# Notebook: a minibinder against a winged helix-turn-helix protein

The target is a winged helix-turn-helix domain-containing protein from Nitrogeniibacter aestuarii.

Target sequence: MTQTLKLSVRVFVDDTIALGPGKLSLLESIADNGSISAAARAMGMSYARAWRLVDDMNRCFKTPLVITASGGKHGGGARVTDEGRQMLSVYREMQARVREAAADGYARIQPLLREHTED

Starting binder: SKKKYPPPTSEEFIRLAELVDKKLREKLFMMKPDKNGIVTIKLEDGSAIILEGKYEDQLKKLKKILGED

A model of the two together, with the target as the first chain:
């Protein structure tokens, strides 16, 4: 077993998660893959689920984070907007600050955790 | 004569996408509604399924095409 600290930050608008680990990962996957369908497949996620996550983000923010276009690989499918890239950067910075703030507590928890198994 | 319909709502579109995921997930390139309510399901091989009419007609046609009845 490996000891790790995993942190999860979720930003809500009403009852909808505007940003969270799943939506952030999907934004990254879309940036890497150039379409919602390819991004979903890369993550082992259904197309319907990925589309829902994009729809949620685009409805929660004043400007869209993902836009779709017809066409081919380099100019079609889907892309992350400048605003979407800004949100990736902001979220990553927020995570880093939360991790920094949690460091003391995590250090106190670690000696109480089971260290590892031989198998 | 041809009627124009509003695009499916987000929930209606997601319902259509769920049916596509069941049968065509690996083949799907993109699904997109237009402003006249037409939903195009574009496949990786370049073929397409065109759903016209109101949402209920689109759902019924898609179920029939996919063998879901």
């Amino acid at each position: 077993m490996t000891q790790t600290l995993k942190l999860s930050v979720r930003v809500f608008v009403d009852d909808t998660i505007a940003l969270g680990p799943g939506k952030l990962s999907l934004l990254e996957s879309i940036a890497d893959n150039g379409s919602i369908s390819a991004a979903a497949r890369a993550m082992g996620m259904s197309y319907a689920r990925a589309w829902r996550l994009v729809d949620d983000m685009n409805r929660c923010f004043k400007t869209p984070l993902v836009i779709t276009a017809s066409g081919g690989k380099h100019g079609g499918g889907a892309r992350v907007t400048d605003e979407g890239r800004q949100m990736l950067s902001v979220y990553r910075e927020m995570q880093a600050r939360v991790r920094e703030a949690a460091a003391d507590g995590y250090a106190r928890i670690q000696p109480l955790l089971r260290e590892h198994t031989e198998d | 004569s041809k009627k124009k319909y509003p695009p499916p709502t987000s929930e209606e579109f997601i319902r259509l996408a769920e049916l596509v995921d069941k049968k065509l997930r690996e083949k799907l390139f993109m699904m997109k509604p237009d402003k006249n309510g037409i939903v195009t399901i574009k496949l990786e091989d370049g073929s397409a399924i065109i759903l016209e009419g109101k949402y209920e007609d689109q759902l019924k046609k898609l179920k029939k095409i996919l063998g879901e009845d």

Nothing below was measured: every structure, contact and effect on binding is a computed prediction.

## 1. D21W

The first mutation is D21W, in helix 1 of the binder. In the starting design, which is the first incumbent, D21 lies against S46 and Y47 of the target, and its side chain H-bonds to the backbone of Y47 and A48.

With D21W, the association of this binder with the target is predicted to deteriorate. The incumbent stays as it was. The model finds no reliable position for W21. A likely reason is that the large, mostly nonpolar indole can't replace the carboxylate, which is small and accepts H-bonds from the exposed backbone.

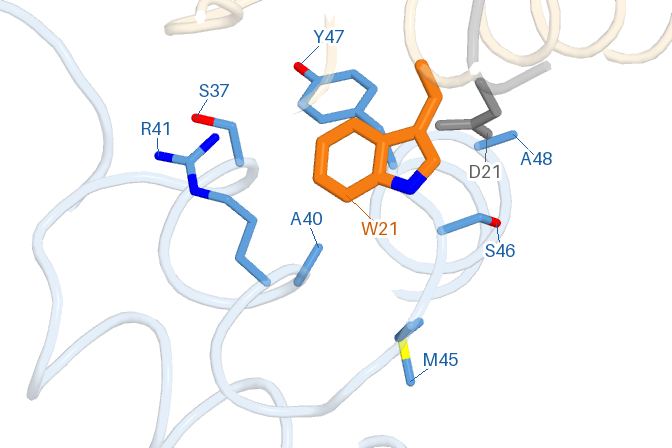
D21W, with the old side chain in gray, the new one in orange and the target's S37, A40, R41, M45, S46, Y47 and A48 in blue. Dashes in these pictures mark polar contacts in a single prediction; some don't hold up in repeat predictions, and the text doesn't count them.

## 2. F13D

This design changes F13, also in helix 1, to aspartate. The phenylalanine packs against the target's W51, one aromatic ring beside another.

Computed for F13D: much weaker binding to the target. The incumbent is still the starting design. D13 has no well-defined place in the predicted complex. The probable cause is simple: aspartate is small and charged, so it offers W51 neither a nonpolar surface nor an aromatic ring.

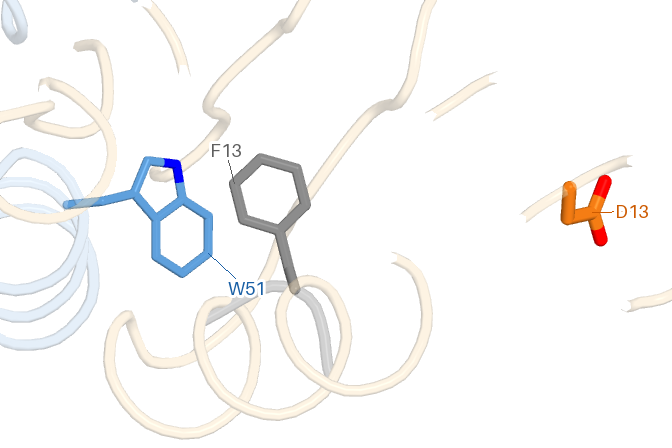
F13D beside the target's W51, with the variant laid onto the earlier design's pose.

## 3. E11Q + R25F

Two mutations arrive together, both in helix 1. E11 forms a salt bridge with the target's R52. R25 rests against the target's S46.

On the computed evidence, I'd call E11Q + R25F neutral for binding the target. It isn't carried forward. Q11 makes no lasting contact with the target, so the salt bridge is gone, while F25 packs against R41, M45 and S46. Perhaps a gain at one position offsets a loss at the other, but this pair alone can't show that.

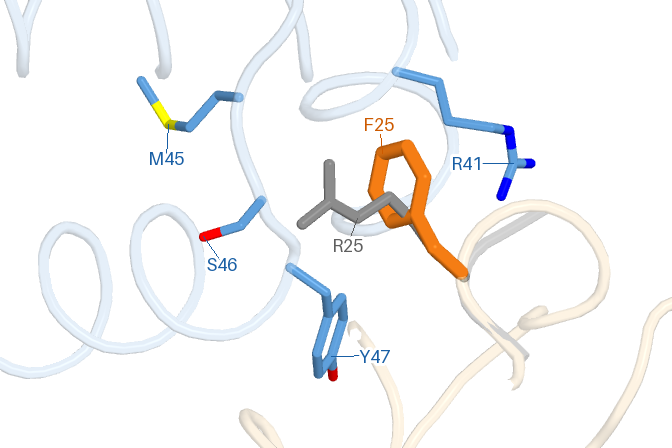
R25F from this double mutant, with the target's R41, M45, S46 and Y47.

## 4. E18Q + E26W

Here are two more helix 1 mutations, again made on the starting design. Both glutamates sit at the edge of the interface: E18 just reaches the target's A48, and E26 just reaches R41.

For this binder, E18Q + E26W is predicted to hinder binding. The incumbent stays. Neither Q18 nor W26 is placed with any confidence. Both mutations remove a negative charge, and E26 was close to a positively charged arginine, so lost charge may matter. The two changes were never separated, however, and the blame can't be assigned.

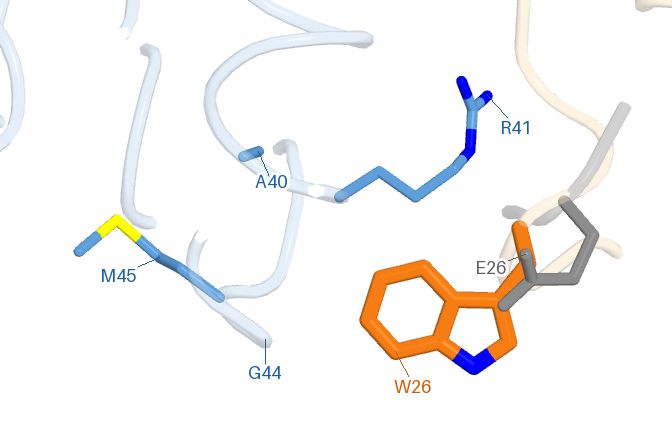
E26W, with the target's A40, R41, G44 and M45.

## 5. R25F

This design takes R25F alone, on the starting design. As before, the arginine being replaced touches only S46 of the target.

With R25F, the association of this binder with the target is predicted to improve. The design becomes the new incumbent. F25 packs against R41, M45 and S46, and its backbone H-bonds to R41. Nearby, the backbone of L28 gains an H-bond to S37. The likely reason is that a flat nonpolar ring covers more of this surface than arginine did, and it also takes a positive charge away from the neighborhood of R41.

Trial 3 now reads more clearly. The same R25F with E11Q beside it gave no net change, which suggests that losing the negative charge at position 11 has a cost.

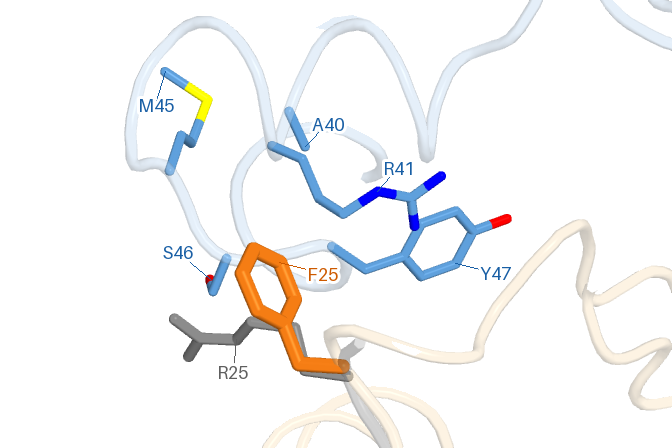
R25F as a single mutation, with the target's A40, R41, M45, S46 and Y47.

## 6. L28F

From here the incumbent carries R25F. The next mutation is L28F, in the loop that follows helix 1. L28 packs against S37 and Y47 of the target, and its backbone H-bonds to S37 and R41.

Computed for L28F: much weaker binding to the target. The incumbent is unchanged. F28 can't be placed reliably. Phenylalanine is bulkier than leucine, so it may not fit the space beside Y47, and a poor fit here could also disturb the backbone H-bonds.

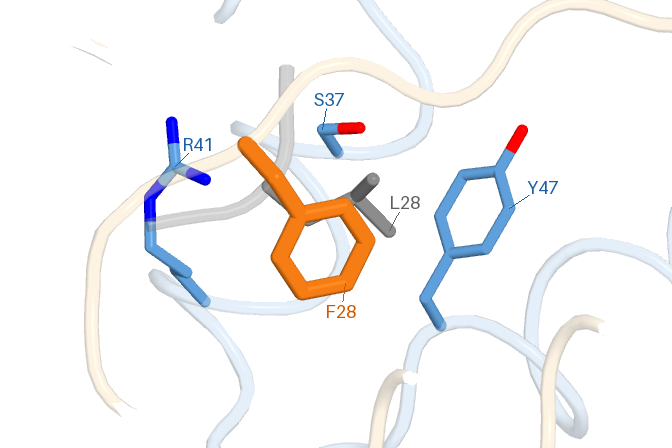
L28F, with the target's S37, R41 and Y47.

## 7. F13Y

Back to position 13, where F13 packs against the target's W51. Tyrosine keeps the ring and adds a hydroxyl.

On the computed evidence, I'd call F13Y a clear loser for binding the target. The incumbent stays. Y13 has no dependable position. Since the aromatic ring is retained, the added hydroxyl is the likely problem: it brings bulk and polarity to a contact that was purely nonpolar.

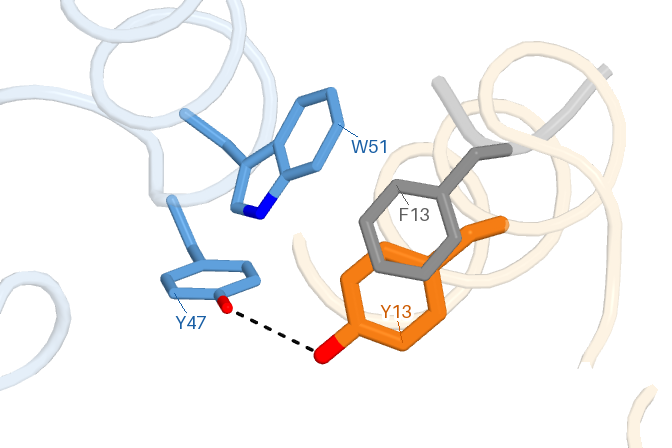
F13Y, with the target's Y47 and W51.

## 8. F13V

The same phenylalanine is now replaced by valine, which is nonpolar like the original but smaller and without a ring. The contact at stake is again the one with the target's W51.

For this binder, F13V is predicted to hinder binding severely. The incumbent stays. V13 isn't confidently located. Valine probably leaves too little surface against the broad face of a tryptophan. With F13D and F13Y, this suggests that W51 wants a partner both nonpolar and large.

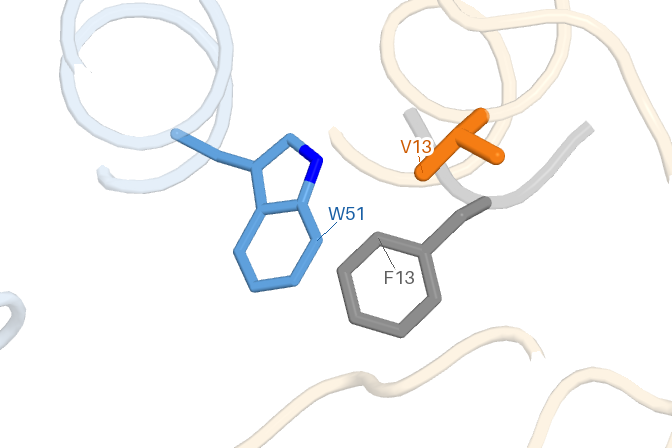
F13V beside the target's W51.

## 9. E11R

This mutation reverses the charge at position 11. E11 forms a salt bridge with the target's R52, and arginine takes its place.

With E11R, the association of this binder with the target is predicted to deteriorate badly. The incumbent is retained. R11 has no settled position. The inference is direct: two arginines, one on each protein, repel each other where opposite charges used to attract.

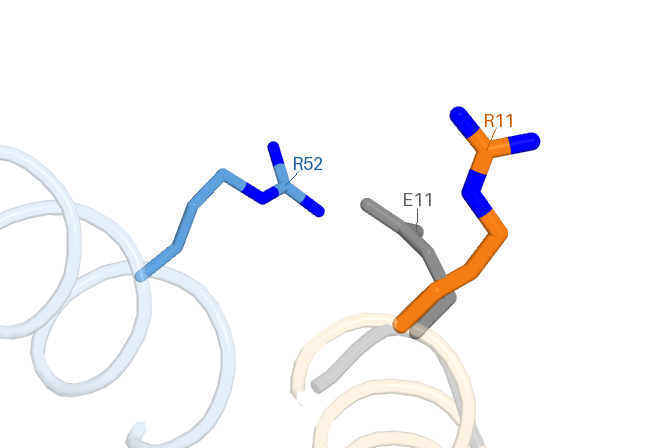
E11R beside the target's R52.

## 10. E11K

Lysine is the other common way to place a positive charge at position 11. Once more, the mutation removes the salt bridge between E11 and the target's R52.

Computed for E11K: weaker binding to the target, though the loss is smaller than for E11R. The incumbent stays. K11 makes no stable contact with the target. The neighboring S10 picks up an H-bond to the target's R59, which evidently doesn't make up for the change. As with arginine, like charges near R52 are the probable cause.

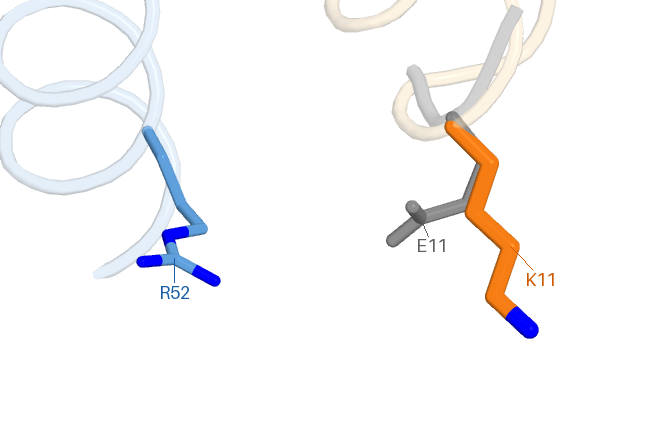
E11K beside the target's R52.

## 11. F13L + E26L

Two helix 1 mutations are combined here. F13 packs against the target's W51, and E26 only grazes R41. Both become leucine.

On the computed evidence, I'd call F13L + E26L a heavy loser for binding the target. The incumbent is unchanged. Neither leucine is placed with confidence. Losing the aromatic ring opposite W51 would fit the earlier results at position 13, but E26 changed too, so the share of each mutation is unknown.

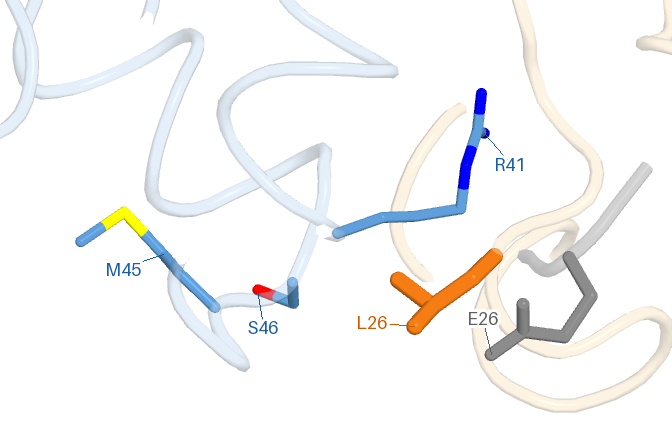
E26L, with the target's R41, M45 and S46 and the variant laid onto the earlier design's pose.

## 12. L28I

Isoleucine has the same atoms as leucine, but it branches closer to the backbone. L28 packs against S37 and Y47 of the target, with backbone H-bonds to S37 and R41.

For this binder, L28I is predicted to hinder binding strongly. The incumbent stays. I28 has no trustworthy position. Because size and polarity are the same, shape is the likely reason. L28F failed in the model as well, so the site appears to accept leucine's outline and little else among those tried.

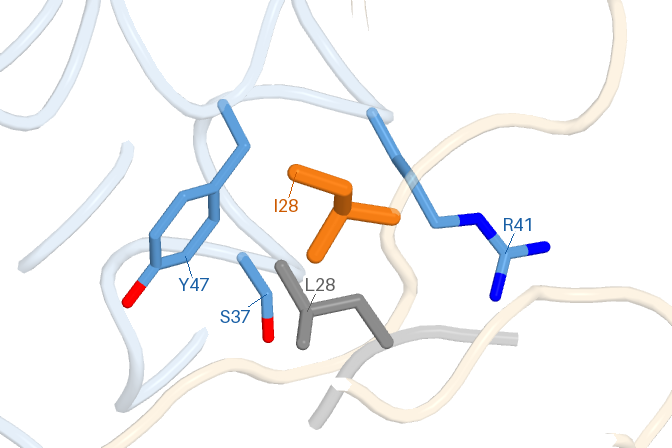
L28I, with the target's S37, R41 and Y47.

## 13. M30E

The work moves to strand 1 of the binder. M30 packs against the target's G76, a glycine in a loop. Glutamate replaces it.

With M30E, the association of this binder with the target is predicted to improve. The new incumbent carries R25F + M30E. The side chain of E30 H-bonds to the backbone of G77. Glycines have no side chain for a methionine to pack against, but they leave their backbone exposed, so a polar side chain that can H-bond to it probably suits this loop better.

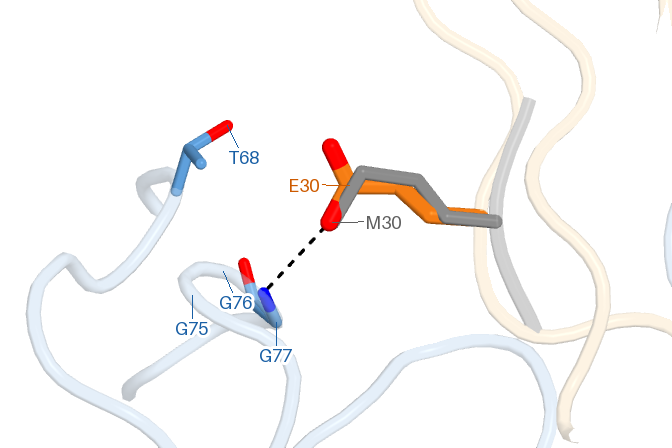
M30E, with the target's T68, G75, G76 and G77.

## 14. K32I + E44K

Two mutations are added together. K32, in strand 1, packs against the target's T68. E44, in a binder loop, forms a salt bridge with the target's R41.

Computed for K32I + E44K: tighter binding to the target. Both mutations join the incumbent, which now carries R25F + M30E + K32I + E44K. I32 packs against A69 and S70, while K44 sits near R41 with the same charge. Elsewhere, F25 now reaches S37, and E30 exchanges its H-bond to the backbone of G77 for one to the backbone of I36, which it also packs against.

The gain more plausibly comes from I32, whose nonpolar side chain suits a strand facing small residues. K44 gives up a salt bridge and gains no visible contact. Still, the two weren't tested apart.

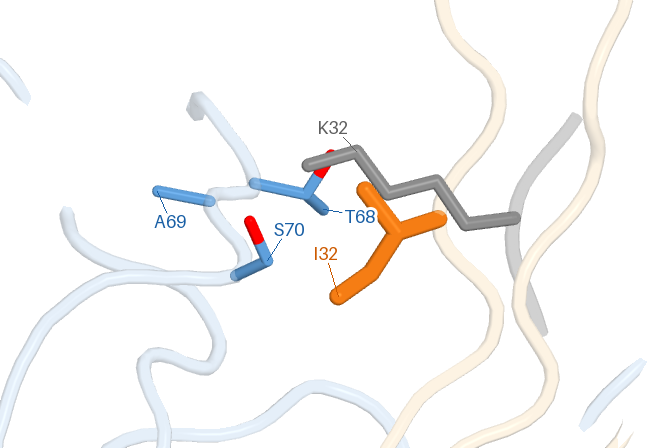
K32I, with the target's T68, A69 and S70.

## 15. F25L

This design revisits position 25, with leucine in place of phenylalanine. In the incumbent, F25 packs against S37, A40, R41, S46 and Y47 of the target, and its backbone H-bonds to R41.

On the computed evidence, I'd call F25L a loser for binding the target. The incumbent stays. L25 keeps the backbone H-bond, but the side-chain packing is no longer seen. I32 gains a contact with T68, which isn't enough to compensate. Leucine is nonpolar too, so the likely shortfall is the reach and flat surface of the ring.

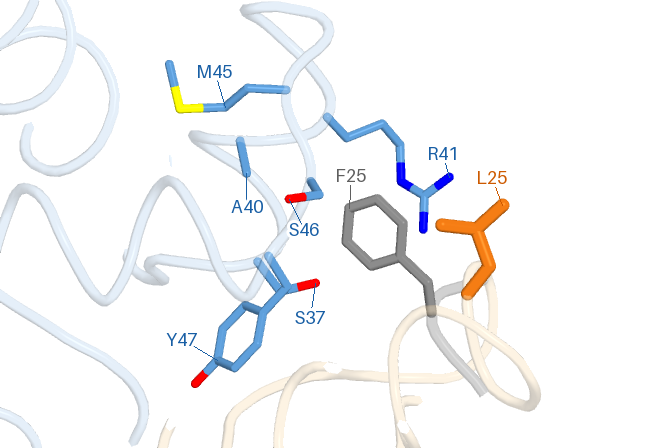
F25L, with the target's S37, A40, R41, M45, S46 and Y47.

## 16. E11L

Position 11 comes up again, this time with a nonpolar replacement. In the present incumbent E11 no longer shows a steady contact with the target, although R52 is still the nearest partner of interest.

For this binder, E11L is predicted to hinder binding severely. The incumbent stays. L11 makes no steady contact either. The losses appear at other positions: F25 leaves S46, E30 leaves T68, and K42 loses its side-chain H-bond to the backbone of S70. Losing a negative charge near R52 is a reasonable guess, but the contacts don't explain so large an effect.

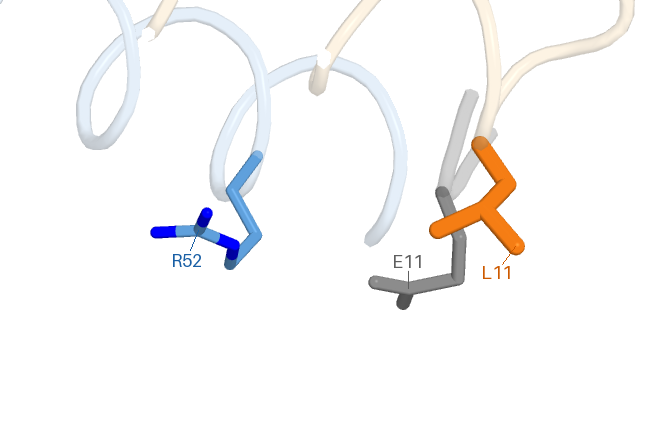
E11L beside the target's R52.

## 17. E11Y

Tyrosine now replaces E11, which again starts without a steady contact of its own. It brings a large ring with a polar end, but no charge.

With E11Y, the association of this binder with the target is predicted to deteriorate. The incumbent is unchanged. Y11 finds no lasting partner on the target. E18 gains packing against A48, while F25 loses S46 and E30 loses T68. Like every other replacement at this position, tyrosine lacks the negative charge, which remains the simplest inference. The contacts don't prove it.

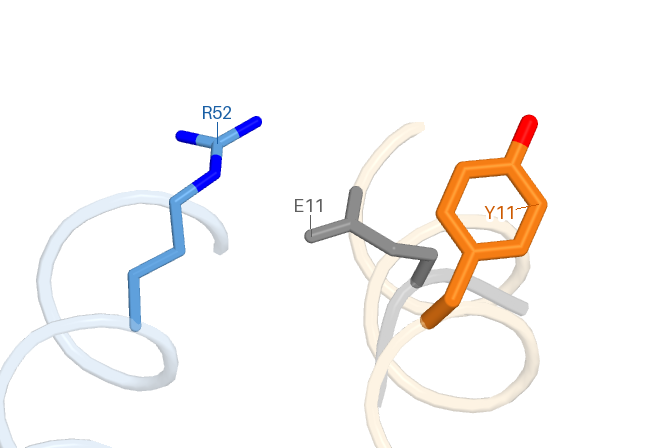
E11Y beside the target's R52.

## 18. E30D

The last mutation shortens E30 to aspartate, keeping the charge. In the incumbent, the side chain of E30 H-bonds to the backbone of I36 and to Y47, and it packs against I36, Y47, T68 and G77 of the target.

Computed for E30D: much weaker binding to the target. The incumbent stands. D30 packs against G76 and H-bonds to the backbone of G77, but the contacts with I36, Y47 and T68 are gone. F25 also loses S37, the backbone of L28 loses its H-bond to S37, and F29 loses its packing on G77. Since the charge is the same, the shorter side chain probably can't reach as far.

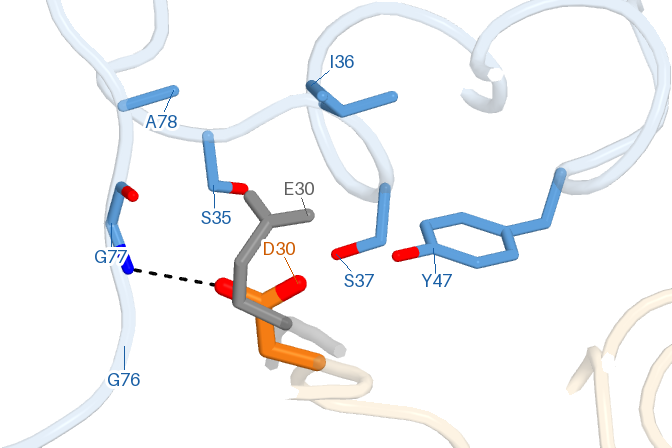
E30D, with the target's S35, I36, S37, Y47, G76, G77 and A78.

## The overall best

The best design overall is the incumbent from trial 14, with R25F, M30E, K32I and E44K. Its binding is predicted to be far better than that of the starting design.

Final binder: SKKKYPPPTSEEFIRLAELVDKKLFEKLFEMIPDKNGIVTIKLKDGSAIILEGKYEDQLKKLKKILGED

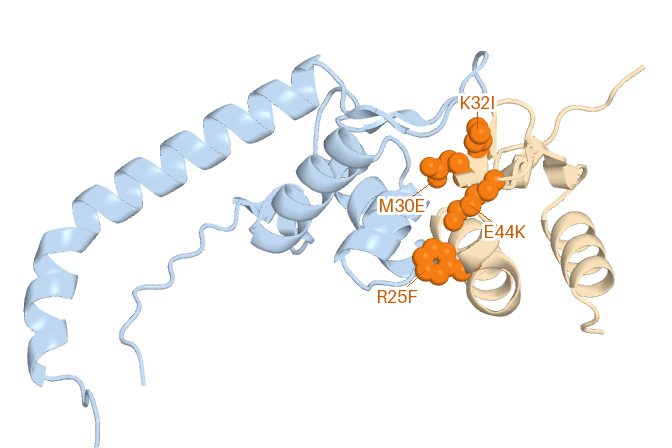
The whole final complex, with the target in pale blue, the binder in pale orange and the side chains that differ from the start as orange spheres.

## What this target wants from a binder

The predictions favor a helix with a nonpolar face, followed by a loop and a strand that can H-bond. At position 13, keep phenylalanine against the target's W51: aspartate, tyrosine and valine each cost a great deal in the model, and leucine did too, though only alongside E26L. At position 25, a large aromatic ring is favored over the arginine of the start and over leucine, because it covers the surface around S37, R41 and S46. At position 28, leucine is favored, and neither a bulkier nor a differently branched side chain was tolerated.

Polar groups belong where the target exposes its backbone. D21 serves Y47 and A48, and tryptophan was a poor substitute. At position 30, glutamate is favored over methionine, and aspartate appears too short. At position 11, keep the glutamate: no replacement helped, and positive charge near R52 is a particular risk, even though the contacts explain only part of the pattern.

Isoleucine at position 32 probably suits A69 and S70, but its benefit was only seen together with E44K. That lysine sits near R41 with a like charge, so it should be treated as tolerated in this combination rather than as a lesson to copy. The edge positions 18 and 26 remain unresolved, since they changed only in pairs. I14, A17, F29 and M31 also line the predicted interface, but none was varied, so their contacts are a reason for caution and not a tested rule.